Engineer: What is the target?

Analyst: A fucose-specific lectin from Fusarium, or possibly one domain of it.

Engineer: The target sequence is: MVAVAQNDGNTILFQVNKNFEIIFYESRTPSEKTPRKKYDMSTLKIKGKSIKVNPKLPIISAVAFTHPESCGGRAQVRVYYVDRDSLFLREIIRVGDKDEDWNDGMDFNDKDYTICEVSGLAANVFQSTGDKKSFQIKVYYQRGGADEFADVSYNVVGVTDEWSTRPNVTET

The starting design, a 74-residue minibinder, is: MTLQEQARALRVEIARNERILLATEDQWFDLKDQNGPDDPEVQALRPLLSTIGKTIRGLKAQLRQVKAAIAAAQ

Predicted structure:
């Protein structure tokens, strides 16, 4: 499972359930408070259909961010998982508040980034220190083969808005 | 040109533009580290990077359409 903090301070917690579906829980308040405030649970759906992940590799990662030159500055949550029927990485995106629809990340999905069966999956966002409008989404995974090195696939948001890959960034 | 030939040509063009994007990104990052984000050369590279990104996304959208046409013709 993976937890991300949104810009409003609320947490989204992503899990893969026993049916290999993506579910998530959203906090109602940024701070943890007395137990009357449970997280709101949802099944992640695109056009009314739940998203099934690869049962052999039910790993998940996510990021949450805002950028003034991306999606009109609206909040974004992006989820990364392994396709049900292949070893391709997939992206799904929510733009706006928690009632907004989820959609496939077509530009990421078109790359067919391939993960090995024993890989991890991690994602984060990086804000450039000297350029407030520029930051990167970074997605880390292992392509496999004989080595254990990770690749990073990244998107320079508000600049290229396109996915590029640096292979073997953990090679020593 | 066949649909298969169109798909191959699009993959070649995508790969070419991806190499250009990587090289241009490296130049932009290096200049930003050296001269700061407000440097005129750094600022001049931003619209170029944006254009290369848009070109790649456009080519990928065309490739998606060609792949769909191949699938429909089987």
């Amino acid at each position: 499972m993976v937890a991300v903090a949104q810009n409003d301070g609320n947490t989204i917690l992503f899990q893969v359930n026993k049916n290999f579906e993506i579910i998530f829980y959203e906090s109602r308040t940024p701070s943890e408070k007395t137990p009357r405030k449970k997280y709101d649970m949802s099944t992640l759906k695109i056009k009314g259909k739940s998203i099934k992940v690869n049962p052999k590799l039910p790993i998940i990662s996510a990021v949450a961010f805002t950028h003034p030159e991306s999606c009109g500055g609206r909040a974004q949550v992006r989820v990364y998982y392994v396709d049900r029927d292949s070893l391709f990485l997939r992206e799904i995106i929510r733009v706006g508040d928690k009632d907004e629809d989820w959609n496939d990340g077509m530009d990421f999905n078109d790359k067919d980034y391939t993960i090995c069966e024993v890989s991890g999956l991690a994602a984060n966002v990086f804000q450039s220190t000297g350029d407030k409008k520029s930051f990167q989404i970074k997605v880390y995974y292992q392509r496999g083969g004989a080595d254990e090195f990770a690749d990073v696939s990244y998107n320079v948001v508000g600049v290229t808005d396109e996915w590029s890959t640096r292979p073997n960034v953990t090679e020593t | 040109m066949t649909l298969q030939e169109q798909a191959r040509a699009l993959r070649v063009e995508i790969a070419r533009n991806e190499r250009i994007l990587l090289a241009t990104e490296d130049q932009w990052f290096d200049l930003k580290d050296q001269n700061g984000p407000d440097d005129p050369e750094v600022q001049a590279l931003r619209p170029l990077l944006s254009t290369i990104g848009k070109t790649i996304r456009g080519l990928k959208a065309q490739l998606r359409q060609v792949k769909a046409a191949i699938a429909a013709a089987q």

Where does it sit?

Analyst: Its first and second helices lie against a site that includes the target's strand and loop from Tyr154 to Arg166, a helical patch from Met106 to Lys111, and the loop around Asp131. Every structure and outcome here comes from a prediction model, with no binding measured. Each candidate carries a substitution in the binder and is compared with the parent, the best design so far.

Engineer: Is K32F something I'd regret ordering, binding-wise?

Analyst: Probably; predicted binding gets much worse. The binder's Lys32, on the first helix, only grazes target Asp131, yet with phenylalanine there is no reliable placement on the target. An aromatic ring is presumably a poor substitute for a positive charge beside that carboxylate.

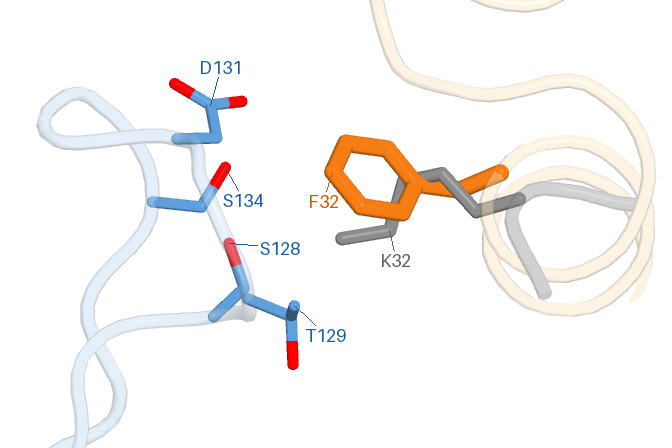
K32F near target Asp131 and Ser134, with the old side chain gray, the new one orange and target residues blue. Only one of the repeated predictions is pictured each time, with dashes for its possible hydrogen bonds; only those that persist from model to model count as bonds in the text.

Engineer: Does R57K weaken binding?

Analyst: Yes, the model says it does. Arg57, on the binder's second helix, rests against target Asp107 and Asp161 and hydrogen-bonds to the backbone of Thr160 and Asp161. Lysine keeps the charge, but its binding mode is uncertain. Its single amine probably cannot reproduce the bonding of arginine's broad guanidinium group.

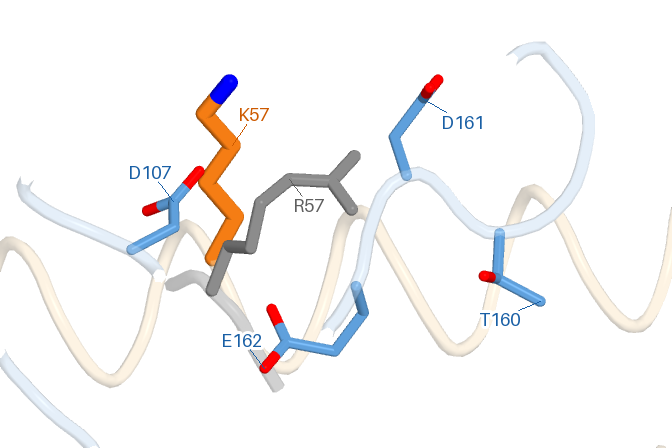
R57K with target Asp107, Thr160, Asp161 and Glu162.

Engineer: Could K60P weaken the interaction with the target?

Analyst: Yes, it likely weakens it greatly. The binder's Lys60 forms a salt bridge with target Glu162, hydrogen-bonds to the Asp107 backbone, and lies against Asp110 and the like-charged Lys111. The proline candidate has no dependable pose. Proline lacks that reach and, with no backbone NH, probably disrupts the second helix.

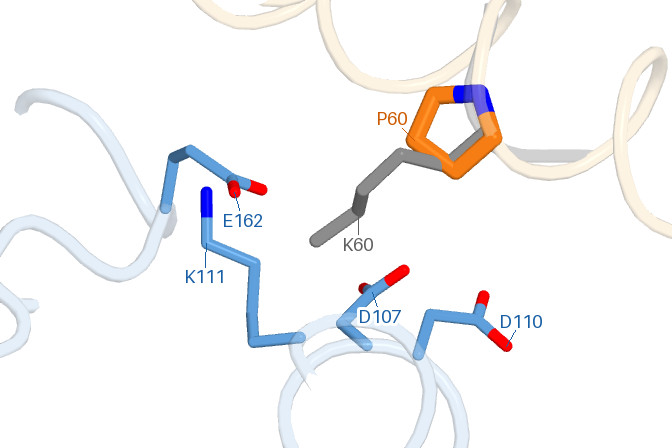
K60P laid onto the parent's pose, with target Asp107, Asp110, Lys111 and Glu162.

Engineer: Is binding gained or reduced with S50L?

Analyst: Reduced, and sharply, in the prediction. Ser50, on the binder's second helix, just brushes target Val159. Leucine might seem a natural partner for valine, but the model cannot settle on a complex. There may be too little room beside the target loop.

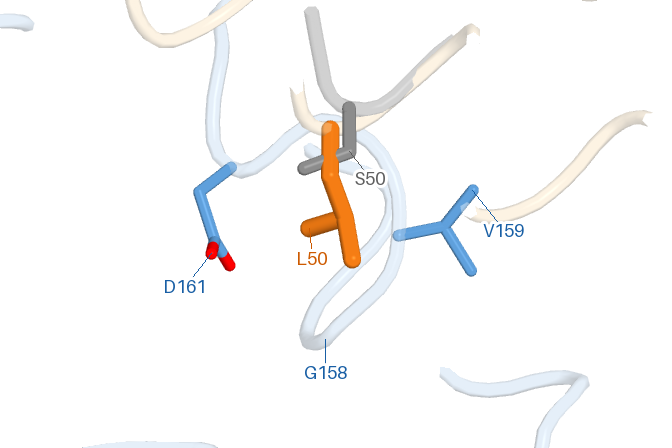
S50L with target Gly158, Val159 and Asp161.

Engineer: Assess whether S50Y damages binding to the target.

Analyst: It does; modelled binding suffers, though less than with leucine. Serine's light touch on target Val159 again gives way to an uncertain pose. Both replacements suggest a preference for something small, although size alone does not explain why the larger tyrosine costs less.

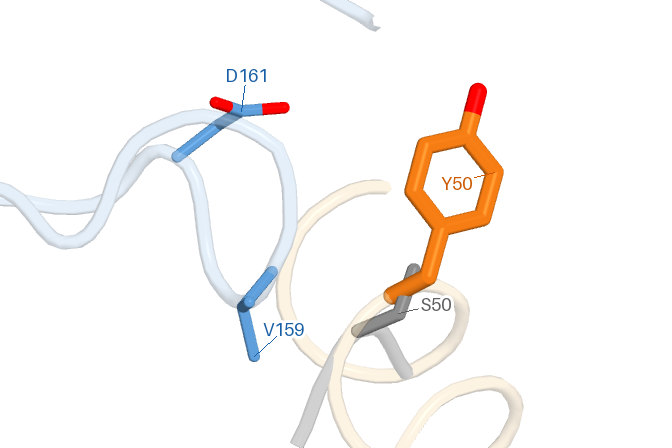
S50Y with target Val159 and Asp161.

Engineer: Does G53A reduce binding to the target?

Analyst: Yes, a large reduction is predicted. The binder's Gly53 lies in the second helix, in slight contact with target Thr160 and Glu162, and the alanine version cannot be placed with confidence. Alanine usually stabilizes helices, so I infer that the loop comes too close here for even a methyl group.

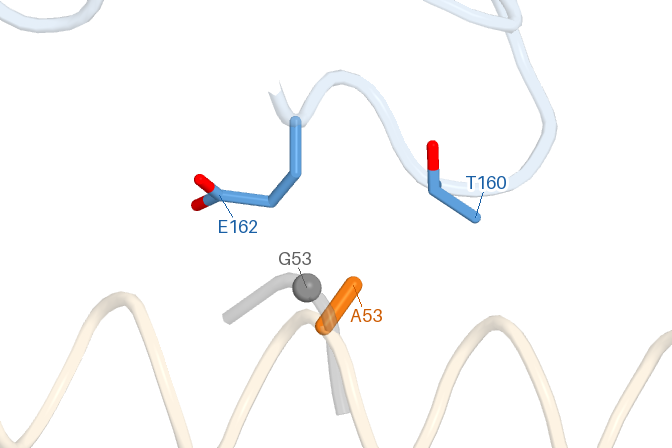
G53A with target Thr160 and Glu162.

Engineer: Would I regret ordering L22F?

Analyst: Probably; computed binding falls steeply. Leu22, on the binder's first helix, skims target Tyr154, Ser164, Thr165 and Arg166. Phenylalanine yields no trustworthy arrangement, perhaps because leucine's shape suits this edge better than a rigid ring does.

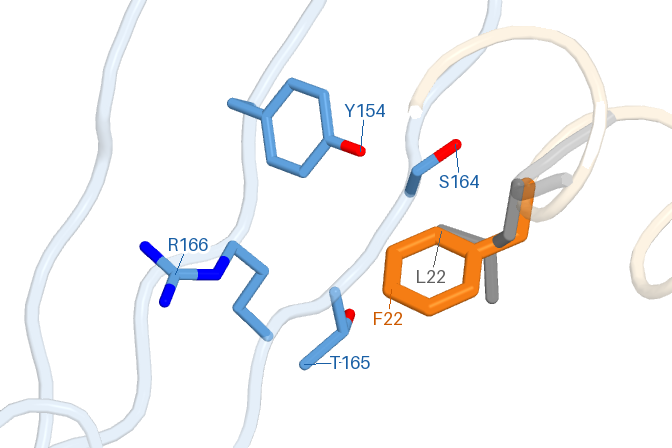
L22F with target Tyr154, Ser164, Thr165 and Arg166.

Engineer: Does R57E weaken binding?

Analyst: Yes, it is expected to weaken it severely, and no clear binding mode remains. Glutamate cannot donate the hydrogen bonds that the binder's Arg57 gives the target backbone. It also brings negative charge toward target Asp107 and Asp161, which may be why it fares worse than lysine.

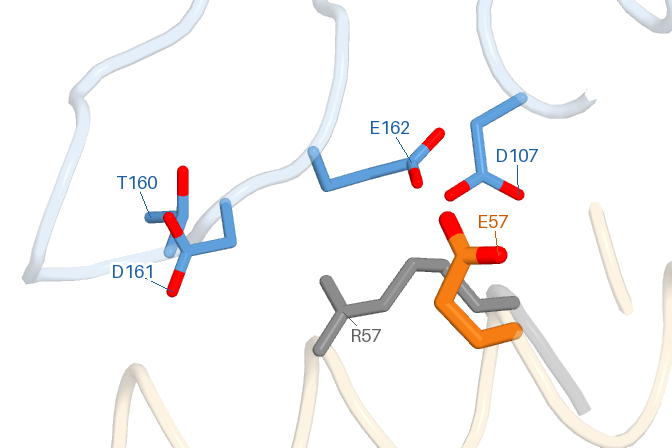
R57E laid onto the parent's pose, with target Asp107, Thr160, Asp161 and Glu162.

Engineer: Could I56V weaken the interaction?

Analyst: Unlikely; it should strengthen it. At this position in the binder's second helix, isoleucine and valine both rest on target Glu162. Elsewhere, the binder's Lys32 now sits firmly against target Asp131. Trimming one carbon may let the helices seat more closely while preserving the local contact. This candidate becomes the parent.

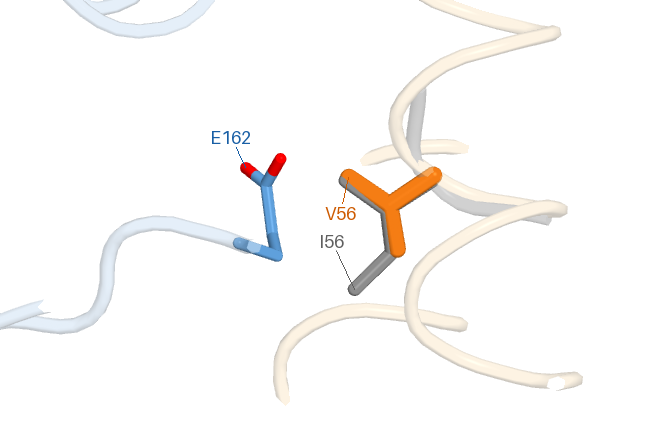
I56V with target Glu162.

Engineer: Is binding gained or reduced with L22K?

Analyst: Reduced, according to the model. Like leucine, lysine only skims target Tyr154, Ser164 and Thr165, but it also approaches Arg166. The binder gains a Phe29 contact with target Val156 and an Arg64 salt bridge with target Asp107, while its Asp26 loses the salt bridge to Arg166. The new positive charge may disturb that pair. Neither replacement matches leucine, which stays.

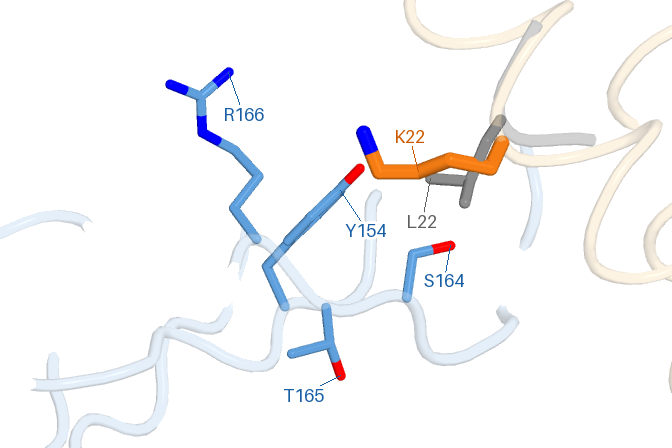
L22K with target Tyr154, Ser164, Thr165 and Arg166.

Engineer: Assess whether K32L damages binding.

Analyst: It does; predicted binding suffers badly. In this parent, the binder's Lys32 lies against target Asp131, forms a salt bridge with it and hydrogen-bonds to Ser134. Leucine can make neither polar interaction, and the pose becomes unreliable. Together with phenylalanine, this suggests that the spot needs lysine's charged tip.

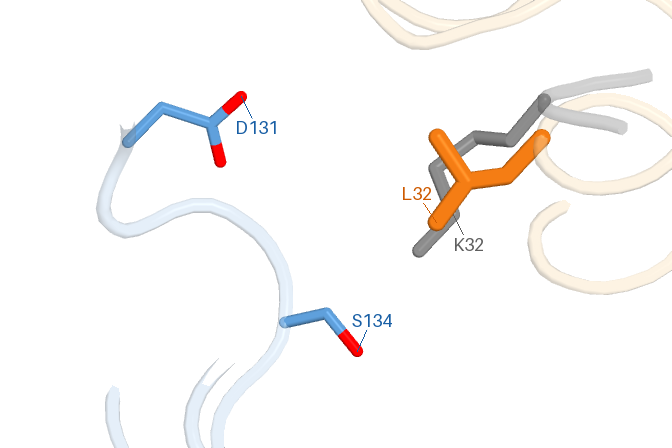
K32L with target Asp131 and Ser134.

Engineer: Does R57Q reduce binding to the target?

Analyst: Yes, the computed drop is large, with no settled complex. Glutamine can donate hydrogen bonds, but it is shorter than the binder's Arg57 and neutral. Judging from lysine, glutamate and glutamine, engaging the backbone of target Thr160 and Asp161 in these acidic surroundings seems to take arginine's charge and geometry together.

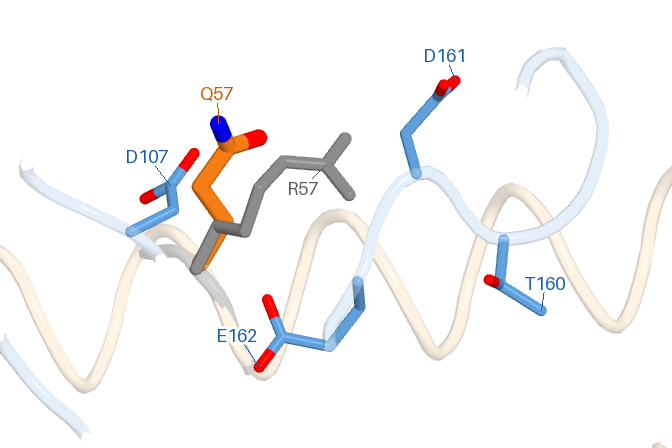
R57Q laid onto the parent's pose, with target Asp107, Thr160, Asp161 and Glu162.

Engineer: Is I20E an order I'd regret?

Analyst: Probably; expected binding is far poorer, and the model loses confidence in the placement. Ile20, on the binder's first helix, has no persistent contact with the target, so the interface does not explain this. Glutamate might upset hydrophobic packing within the binder itself.

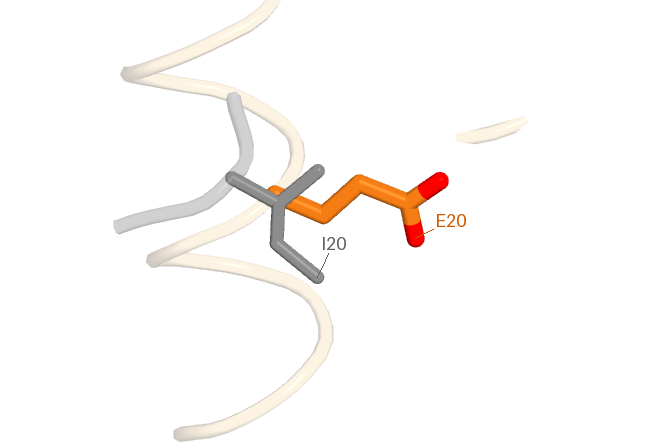
I20E, with no target residue close enough to be drawn.

Engineer: Does L21T weaken binding?

Analyst: Yes, substantially in the prediction. Leu21 extends from the binder's first helix onto target Thr160 and Glu162, whereas the threonine candidate finds no convincing pose. Threonine is shorter, more polar and less suited to a helix, so it probably covers their carbon surfaces poorly.

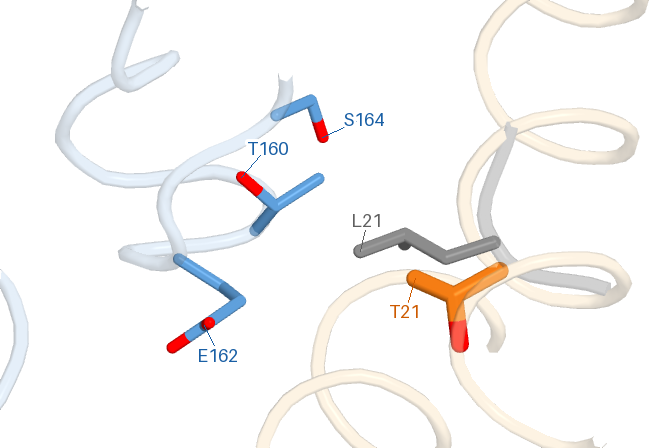
L21T laid onto the parent's pose, with target Thr160, Glu162 and Ser164.

Engineer: Could L49E weaken the interaction with the target?

Analyst: Yes, it likely weakens it a great deal. Leu49, on the binder's second helix, nestles against target Val159 and Thr160. With glutamate, the binder's position is unresolved. Pressing a carboxylate onto this largely nonpolar patch would cost it water without offering a compensating charge.

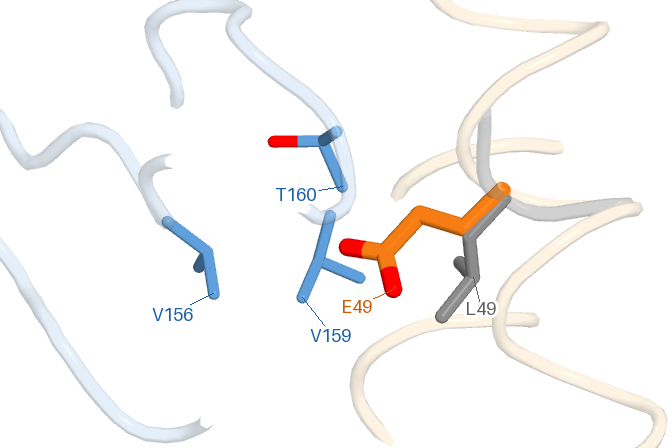
L49E laid onto the parent's pose, with target Val156, Val159 and Thr160.

Engineer: Is binding gained or reduced with Q43E?

Analyst: Gained, by a wide predicted margin. Neither glutamine nor glutamate at this position in the binder's second helix keeps in contact with the target, so contacts give no explanation. A negative charge near the start of a helix can stabilize it, but that is conjecture here. The parent now carries I56V+Q43E.

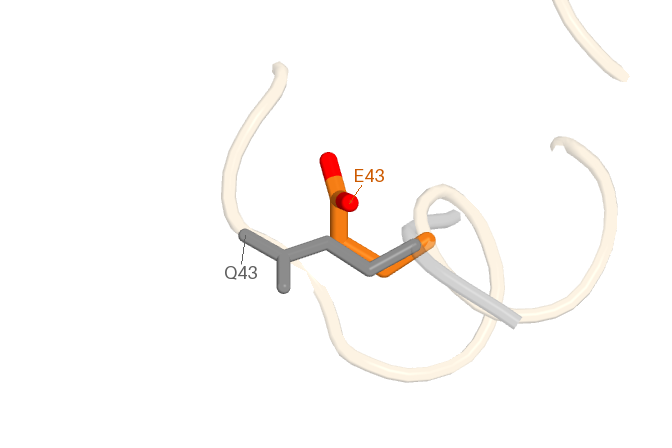
Q43E, with no target residue near enough to be shown.

Engineer: Assess whether K32L damages binding on this parent.

Analyst: It does; modelled binding again drops heavily. The binder's Lys32 still makes its salt bridge to target Asp131 and its hydrogen bond to Ser134, and leucine again leaves the pose in doubt. Whatever Q43E contributes, it does not appear to make up for losing them.

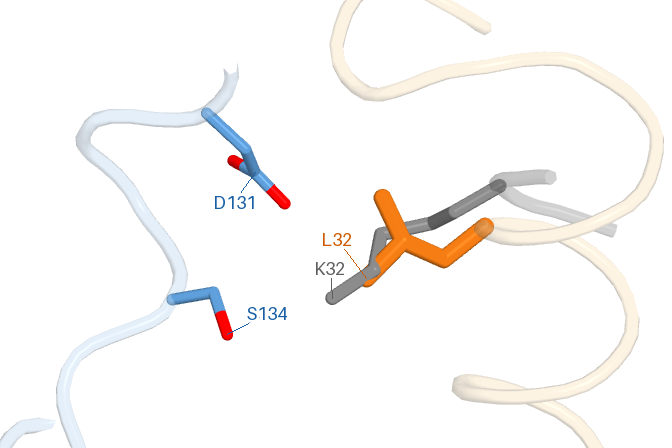
K32L on the I56V+Q43E parent, with target Asp131 and Ser134.

Engineer: Does K60Y reduce binding to the target?

Analyst: No, it is predicted to increase it. Tyrosine gives up lysine's salt bridge to target Glu162 and hydrogen bond to the Asp107 backbone, but still lies against Asp110 and Lys111. Removing the positive charge beside target Lys111 may outweigh those losses, and unlike proline, tyrosine offers a broad surface while fitting into a helix. Elsewhere, the binder's Leu22 gains a backbone hydrogen bond with target Arg166, and its Phe29 meets target Tyr154. The substitution is kept.

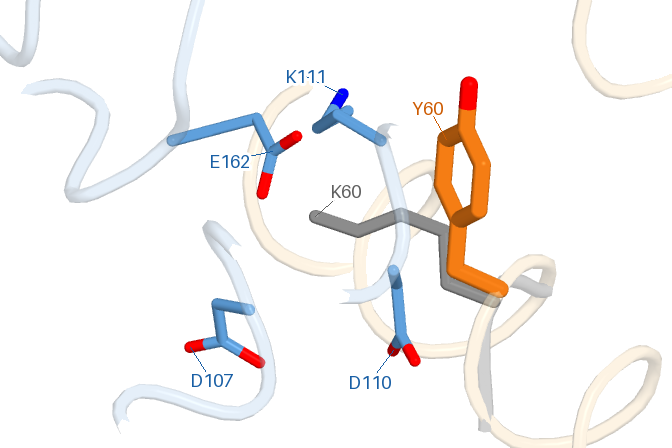
K60Y with target Asp107, Asp110, Lys111 and Glu162.

Engineer: Which design comes out best overall?

Analyst: The one with Q43E+I56V+K60Y. It has a confidently modelled interface and is predicted to bind far better than the starting design.

Its sequence is: MTLQEQARALRVEIARNERILLATEDQWFDLKDQNGPDDPEVEALRPLLSTIGKTVRGLYAQLRQVKAAIAAAQ

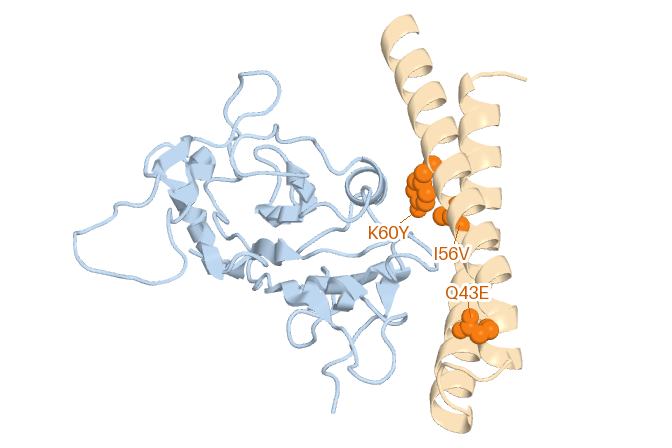
The whole final complex, with the target pale blue, the binder pale orange and the side chains that differ from the start as orange spheres.

Engineer: So what does this target want from a binder?

Analyst: The predictions favor a close, mostly nonpolar fit around the target's Val159 to Glu162 loop. On the binder, that means leucines at 21 and 49, valine over isoleucine at 56, and small residues at Ser50 and Gly53. Trp28 and Phe29 extend the packing over target Val156 and its neighbors, though neither is varied here.

Around that center, they favor specific polar partners: binder Arg57 for the backbone of target Thr160 and Asp161, and binder Lys32 for target Asp131. The final model also pairs binder Glu18 with target Lys111, binder Glu25 and Asp26 with target Arg166, and binder Arg64 with target Asp110, all likewise unvaried. Tyrosine is preferred at binder position 60 and leucine at 22. Away from the target, Ile20 and Glu43 are favored for reasons the contacts do not reveal.

The predictions argue against added bulk at binder positions 50 and 53, polar replacements for the packing leucines, nonpolar residues at 32, and proline at 60. They also disfavor positive charge beside target Lys111 or Arg166, and replacing the binder's Arg57, even with lysine.